Mutating a minibinder against an ArsR-type helix-turn-helix protein

The surface covered by the binder was mostly helical, with a short stretch of strand and a few loop residues at its margins, and it mixed nonpolar side chains with polar and charged ones. It belonged to an HTH arsR-type domain-containing protein from Thermanaerothrix, and the sequence used may represent just one domain of that protein. The binder was a 67-residue miniprotein that met this surface with two helices.

Target sequence: MNENSAFTDPYDSLAALFRALSHPARLAILEVLREGEACVCHIETLLGLRQAYVSQQLMLLRQSRLVSMRRQGWNVFYYISDPRVFEVLDQARAMLPAPLPPLPRTPASQCTCPKCRIAPQMQ

Starting binder sequence: GLEALMAFLEPVAKRISDLQTAGDLATANRIAEKYDPYFLFYRALVHGVSEEELEKAYRDFLKAANQ

Computed backbone of the complex, before any changes:
């Protein structure tokens, strides 16, 4: 293996962070979570994505430590692990020739899915 | 259990994501469809669905795993 060196190896972790961010569905999920936590049903419904696909992306976001989850009773909520990720993403958006359209923002307490209807909203 | 299923699925999820990034959408979709029952069973375990939903997800997973 001639591609490894003491000078590039320290950048492996930064590269892994950007690989985790380099996916449209994962970026959209992060935007759903920007203002607060959400259950998996809310994410699926808001983005119109298949359940298996969302679970796949959430697994990768958790592996990368961009998203965490917590339990409250029978419900599981996902939330942003480190909000500084949005400082990176907001600067990246500023490099684009046109702004991205905003995603709908529905607080968890207003979500009609069964698991979200009993969850308190966090601000 | 759940940890073993997660350890199995993490490289599958990464492989699908890498194929999508490389533009090989046909292969990515084929692998994703093959493993859909696995991801749905994982989802059912993590999110505490009804006993009926969990049992159905488990049966679908077993059917896919016994291919």
């Amino acid at each position: 293996m001639n591609e490894n060196s003491a000078f590039t190896d320290p950048y492996d972790s930064l590269a892994a962070l950007f690989r985790a961010l380099s996916h449209p569905a994962r970026l959209a999920i992060l935007e759903v979570l920007r203002e607060g936590e959400a259950c998996v049903c809310h994410i699926e419904t808001l983005l119109g994505l298949r359940q298996a696909y969302v679970s796949q992306q959430l697994m990768l976001l958790r592996q990368s430590r961009l998203v965490s989850m917590r339990r409250q009773g029978w419900n599981v909520f996902y939330y942003i692990s480190d909000p500084r990720v949005f400082e990176v993403l907001d600067q990246a958006r500023a490099m684009l020739p046109a702004p991205l359209p905003p995603l709908p923002r529905t607080p968890a307490s207003q979500c009609t899915c069964p698991k979200c209807r009993i969850a308190p909203q966090m601000q | 259990g759940l940890e073993a299923l997660m350890a199995f699925l993490e490289p599958v999820a990464k492989r699908i994501s890498d194929l999508q990034t490389a533009g090989d959408l046909a292969t990515a979709n084929r692998i994703a469809e093959k493993y859909d029952p696995y991801f749905l069973f994982y989802r059912a375990l993590v999110h505490g669905v009804s006993e009926e939903e969990l049992e159905k997800a488990y049966r679908d997973f077993l059917k896919a795993a016994n291919q």

All structures and binding outcomes described here came from computation, and none was measured in an experiment.

In the starting model, the binder's first helix laid Leu9, Glu10, Ala13 and Ile16 against target residues Gln56, Met59, Leu60 and Gln63. Further along, binder Ser17 and Gln20 hydrogen bonded to target Arg26 and His23, respectively. The second helix ran from Asp36, paired with target Arg50, past Phe39, Leu40, Tyr42 and Arg43, to Val46 and His47, which reached the target's strands. Each design below carried one mutation in the binder and was compared with the reference, meaning the best design up to that point. The starting binder was the first reference.

1. A32D left the binder with much weaker predicted binding. Ala32, in the second helix, had made no consistent contact with the target, and with aspartate there the complex could not be modelled with confidence. No particular lost interaction could therefore be blamed. Aspartate is charged, costly to shield from water and less favorable to a helix than alanine, so it may have disturbed the binder's own structure or its approach to the target. The reference was unchanged.

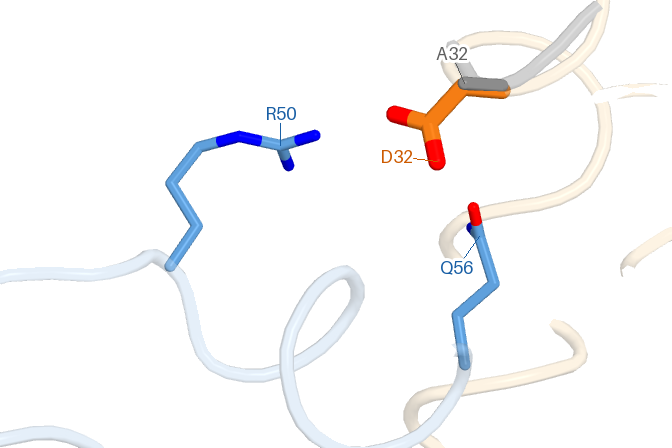
A32D, laid onto the earlier design's pose near target Arg50 and Gln56, with the old side chain in gray, the new one in orange and target residues in blue. These views use one predicted model apiece and draw its polar contacts as dashes; the description keeps to bonds found in a majority of the models.

2. In terms of predicted binding, F39Y made the binder far inferior to the reference. Phe39 sat in the second helix at the center of the interface, its ring resting against target Ala52, Gln56 and Met59. The tyrosine variant gave no reliable placement on the target. Tyrosine differs only by a hydroxyl at the tip of the ring, which suggested that the site had little room for that group or no good hydrogen-bonding partner for it. Phe39 was retained.

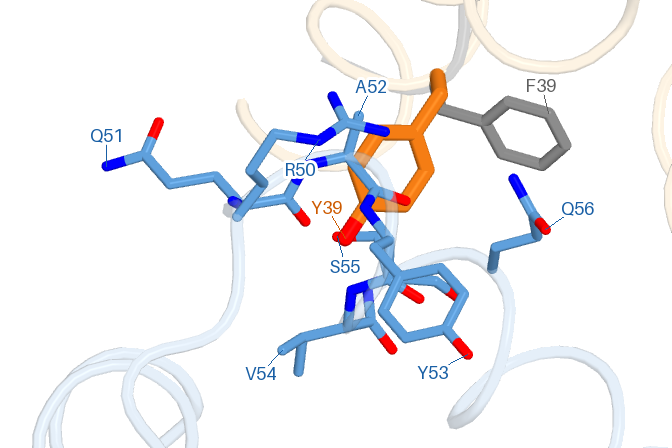
F39Y, laid onto the earlier design's pose, beside the target stretch from Arg50 to Gln56.

3. G48Y was expected to weaken binding greatly. Gly48 lay in the loop just after the binder's second helix, and neither it nor the tyrosine made steady contact with the target, so the contacts did not explain the result. Glycine at the end of a helix often adopts backbone angles that are unfavorable for other residues. Replacing it may have strained the turn next to His47, which did engage the target. The mutation was discarded.

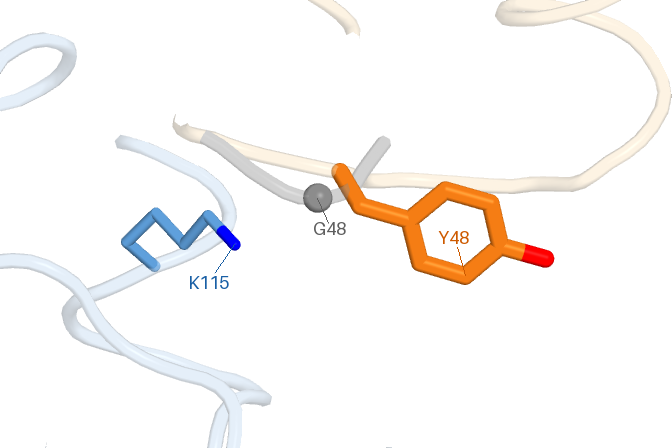
G48Y, shown with target Lys115.

4. E10T left the binder weaker in the prediction. Glu10, in the first helix, had lain against target Met59 and Gln63. Threonine kept the contact with Gln63 and formed a hydrogen bond to it, but no longer touched Met59. The new bond apparently did not make up for the lost nonpolar contact. This is chemically reasonable, since a hydrogen bond between groups that water can already satisfy often contributes little. The starting binder remained the reference.

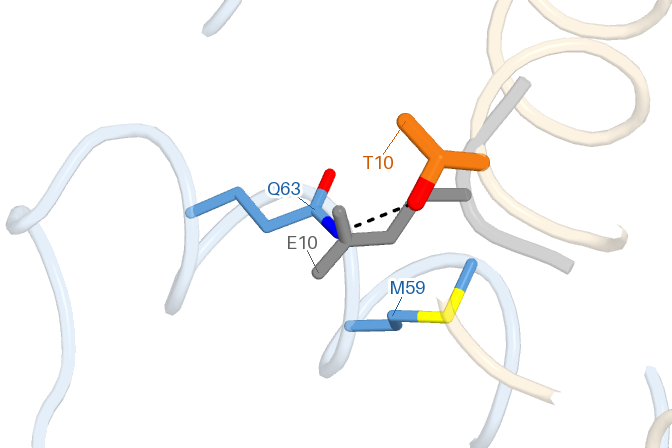
E10T, shown with target Met59 and Gln63.

5. As a partner for the target, the binder carrying D36E was predicted to be superior to the reference. Asp36, in the second helix, had formed a salt bridge with target Arg50 and touched Ala52, and glutamate did the same. Elsewhere, binder Ile16 lost its contact with target Gln56. The gain thus came without any new partner. Glutamate's extra methylene may have let the carboxylate meet the arginine at a better angle, and glutamate also suits a helix better than aspartate does. This design became the reference, and Glu36 was carried forward.

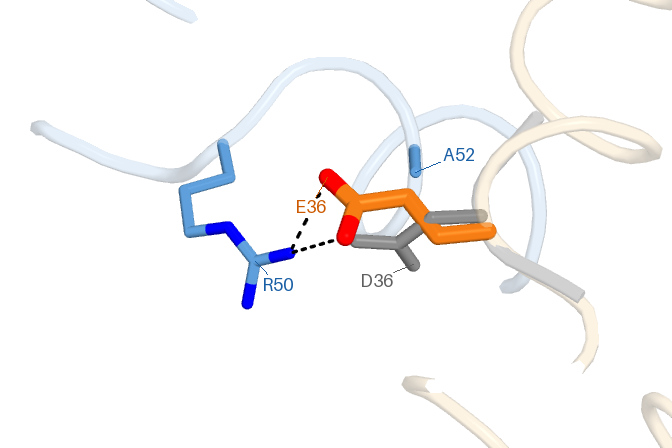
D36E, shown with target Arg50 and Ala52.

6. V46M was expected to leave binding about as it was. Val46, near the end of the second helix, leaned on target Met69 and made a backbone hydrogen bond with target Arg71. Methionine preserved both interactions. A bond made through the backbone need not depend on the side chain, and the longer, more flexible methionine found no additional partner. With no clear advantage to the mutation, the reference kept Val46.

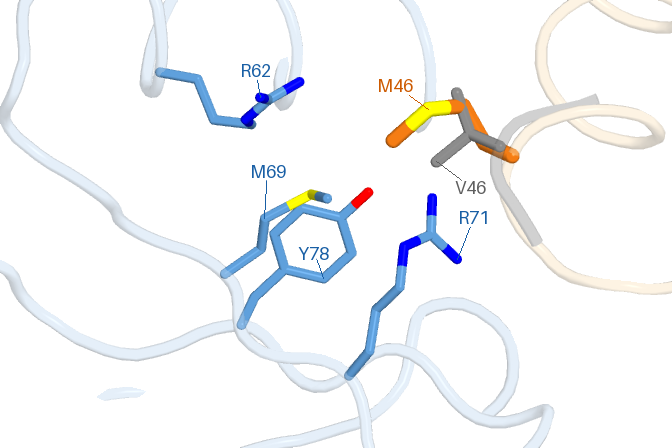
V46M, shown with target Arg62, Met69, Arg71 and Tyr78.

7. R43Y left the binder about equally good in the prediction. Arg43, in the second helix, had formed a salt bridge with target Glu44 while lying along Gln51. Tyrosine replaced the salt bridge with a hydrogen bond to the same glutamate, and its ring spread across target Val40, Glu44, Gln51 and Ser55. Broader packing plausibly offset the lost charge pairing, which implied that a positive charge was not essential here. The reference kept Arg43.

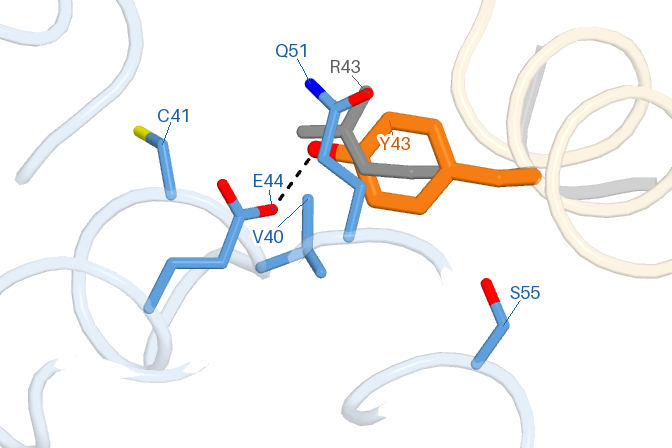
R43Y, shown with target Val40, Cys41, Glu44, Gln51 and Ser55.

8. For binding the target, A13L was predicted to make the binder far inferior to the reference. Ala13, in the first helix, had fitted against target Leu60. Leucine reached Gln56 and Met59 as well, but other contacts shifted. Binder Glu10 came away from target Met59, and the hydrogen bond from binder Ser17 to target Arg26 was lost. Binder Val46 gained a contact with target Val76, and binder Lys14 moved away from the like charge of target Arg19, yet these changes did not compensate. The larger side chain probably acted as a wedge, displacing the helix from a surface that alanine had allowed it to approach closely. Ala13 was retained.

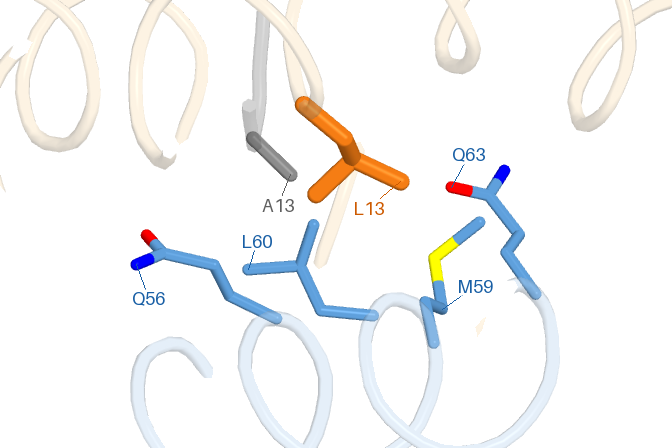
A13L, shown with target Gln56, Met59, Leu60 and Gln63.

9. A32V was expected to weaken binding substantially. In the current reference, Ala32 only grazed target Gln56, and valine did no more. Binder Ile16 regained its contact with Gln56, so the contacts offered no explanation for the decline. Since both a charged and a nonpolar replacement had fared badly, position 32 seemed to need alanine's small size or its strong preference for a helix, perhaps for the sake of the binder's own fold. The reference was unchanged.

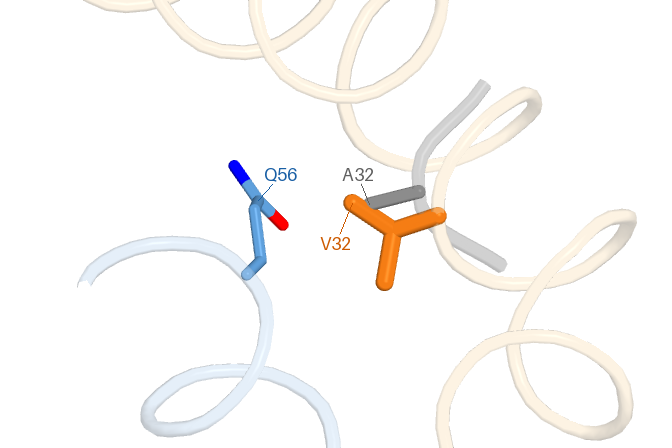
A32V, shown with target Gln56.

10. M6E left the binder stronger in the prediction. Met6, early in the first helix, had made no lasting contact with the target. Glutamate formed a salt bridge with target Arg62, a residue that already hydrogen bonded to Tyr42 of the binder's second helix. The improvement most likely came from giving this arginine a complementary charge, at a position where no existing contact had to be surrendered. This design, with both Glu6 and Glu36, became the reference.

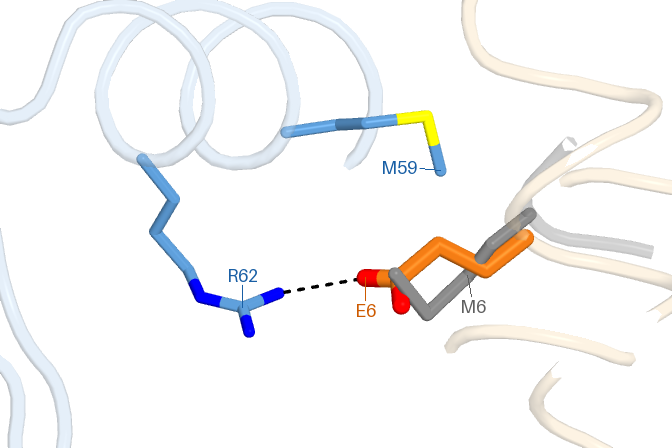
M6E, shown with target Met59 and Arg62.

11. Made in this new background, F39Y was predicted to leave the binder far inferior to the reference. This time the complex could be modelled, and tyrosine lay against the same target residues as phenylalanine: Ala52, Gln56 and Met59. Binder Lys14 also moved away from target Arg19, a change that by itself should have done no harm. The contacts therefore did not account for the outcome, but the repeated result supported the inference that the hydroxyl was poorly accommodated. A polar group that is withdrawn from water without gaining a partner can be costly even when the packing looks the same. Phe39 stayed.

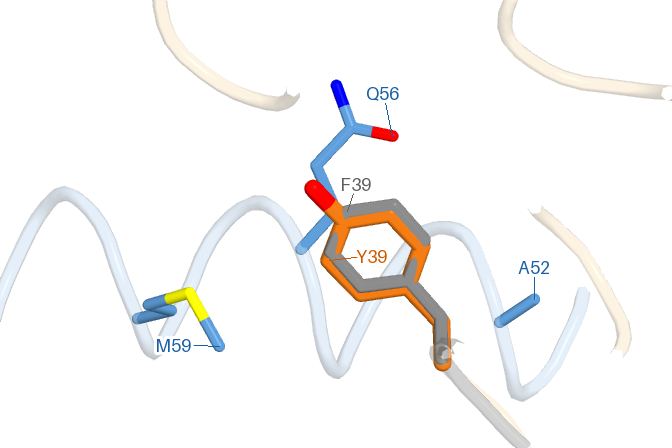
F39Y, shown with target Ala52, Gln56 and Met59.

12. R43E was expected to weaken binding severely. The new glutamate still touched target Gln51, but it placed a negative charge beside target Glu44, where arginine had made a salt bridge. Attraction had presumably turned into repulsion. Together with R43Y, this suggested that the site accepted either a cation or a neutral aromatic residue able to donate a hydrogen bond, but not an acid. The mutation was discarded.

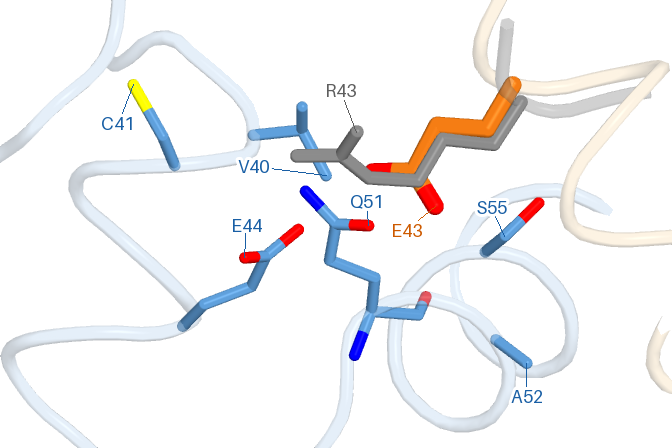
R43E, shown with target Val40, Cys41, Glu44, Gln51, Ala52 and Ser55.

13. E10V left the binder with stronger predicted binding. In the reference, Glu10 touched only target Met59, whereas valine nestled against both Met59 and Gln63. Binder Lys14 also gained a contact with target Leu60 and was no longer close to the like charge of Arg19. Valine is nearly the same shape as threonine, with a methyl group in place of the hydroxyl, yet threonine had lost touch with Met59 and lowered predicted binding. Although the two were tried in different backgrounds, the contrast suggested that this patch preferred nonpolar contact to a hydrogen bond. The design became the reference, adding Val10 to Glu6 and Glu36.

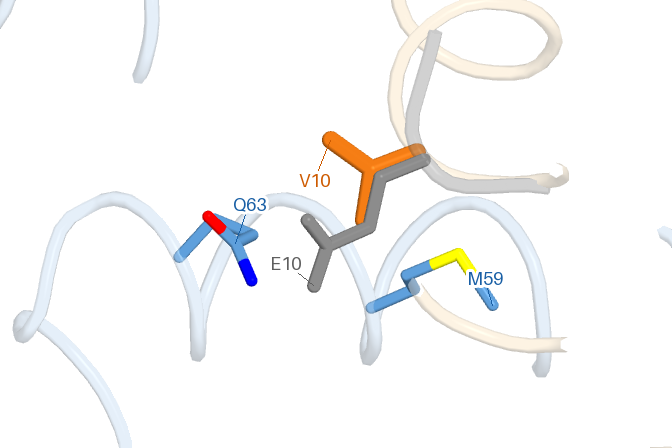
E10V, shown with target Met59 and Gln63.

14. In terms of predicted binding, V46I put the binder on par with the reference. Isoleucine, like valine and methionine before it, rested on target Met69 and kept the backbone hydrogen bond with Arg71. The position appeared to tolerate nonpolar side chains of several shapes without rewarding extra bulk. Val46 was again retained.

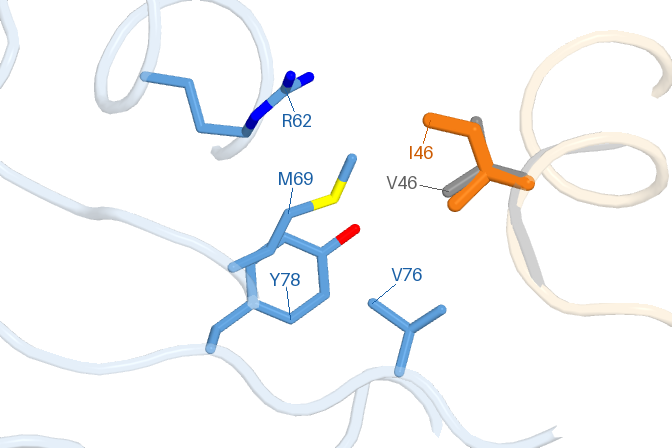
V46I, shown with target Arg62, Met69, Val76 and Tyr78.

15. E6K was expected to weaken binding greatly. The mutation removed the carboxylate that had paired with target Arg62, and the variant could not be placed on the target with confidence. Its contacts were therefore unknown, but a lysine here would probably have brought a positive charge toward the arginine in addition to breaking the salt bridge. The reference kept Glu6.

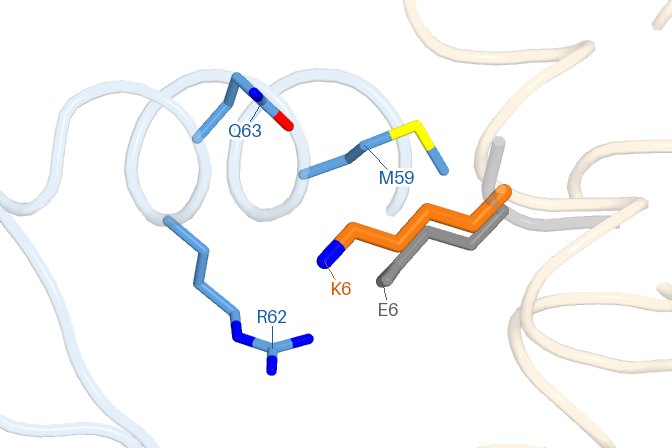
E6K, shown with target Met59, Arg62 and Gln63.

16. L40N left the binder much weaker in the prediction. Leu40, next to Phe39 in the second helix, had covered target Gln51 and Ala52, while asparagine only brushed them. The polar amide was a poor substitute for leucine's hydrocarbon surface, and the loss of that packing probably explained much of the decline. Asparagine's low helix propensity may have added to the cost. Leu40 was retained.

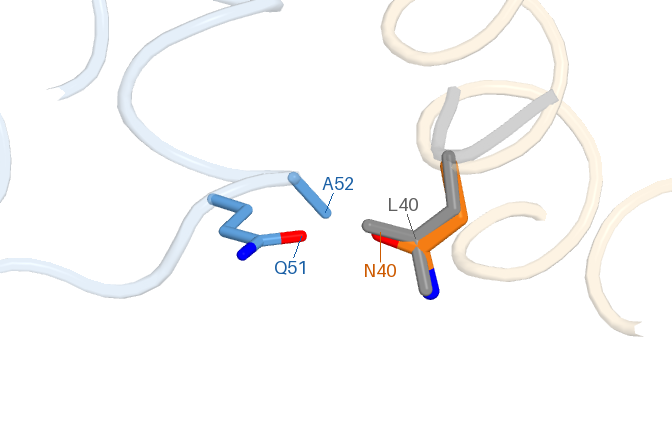
L40N, shown with target Gln51 and Ala52.

17. As a partner for the target, the binder carrying E6R was predicted to be far inferior to the reference. The model placed the new arginine close to target Arg62, replacing the salt bridge with a pair of like charges. A backbone hydrogen bond appeared between binder Phe39 and target Ser55 but did not rescue the design. At position 6, glutamate had outperformed neutral methionine and both basic residues had fared badly, a pattern that pointed to charge as the deciding property. Glu6 stayed.

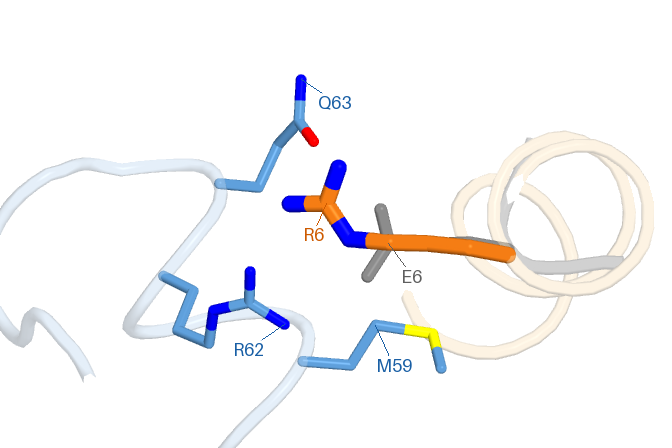
E6R, shown with target Met59, Arg62 and Gln63.

18. F39V was expected to weaken binding. Valine still touched target Ala52 and Gln56, but it fell short of Met59, which the phenylalanine ring had reached. Nonpolar character alone was apparently not enough. Taken with the tyrosine designs, the result suggested that this site needed a side chain large enough to span the patch and free of a polar tip. The reference was unchanged.

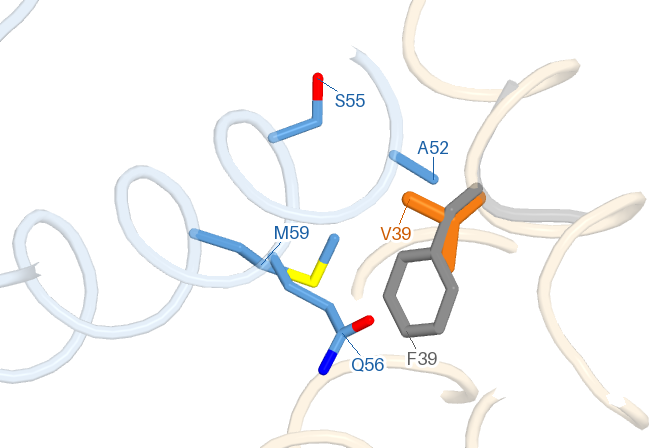
F39V, shown with target Ala52, Ser55, Gln56 and Met59.

The best design overall was design 13, which combined M6E, E10V and D36E. It was predicted to bind far better than the starting binder, and its interface was modelled with confidence.

Final binder sequence: GLEALEAFLVPVAKRISDLQTAGDLATANRIAEKYEPYFLFYRALVHGVSEEELEKAYRDFLKAANQ

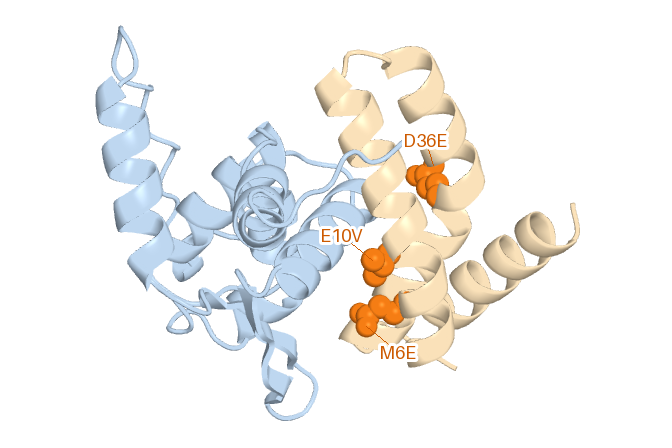
The whole final complex, with the target in pale blue, the binder in pale orange and the side chains that differ from the start as orange spheres.

For this target, the predictions favored a closely fitted nonpolar center. Binder Phe39 spanned target Ala52, Gln56 and Met59, Leu40 covered Gln51 and Ala52, and Val10 met Met59 and Gln63, while position 13 did better with a small alanine against Leu60. Around that center, they favored glutamate at binder positions 6 and 36, facing target Arg62 and Arg50, and either arginine or tyrosine at position 43, facing target Glu44. Position 46 accepted valine, isoleucine or methionine against target Met69.

Other binder residues contributed to the final modelled interface but were never mutated, so their preferences remained unknown. Leu9 and Tyr42 lay against target Met59 and Lys14 against Leu60, while Ser17, Gln20, Thr21 and Tyr42 hydrogen bonded to target Arg26, His23, the Ser22 backbone and Arg62, respectively. His47 sat among target Val40, Val76 and Tyr78, with a hydrogen bond to Tyr78 and a backbone hydrogen bond with Lys115.

The predictions argued against a basic residue at binder position 6, an acidic one at 43, added bulk at 13, a smaller side chain or an added hydroxyl at 39, and small polar residues at 10 and 40. They also favored leaving Ala32 and Gly48 in place, even though these residues made little or no contact with the target.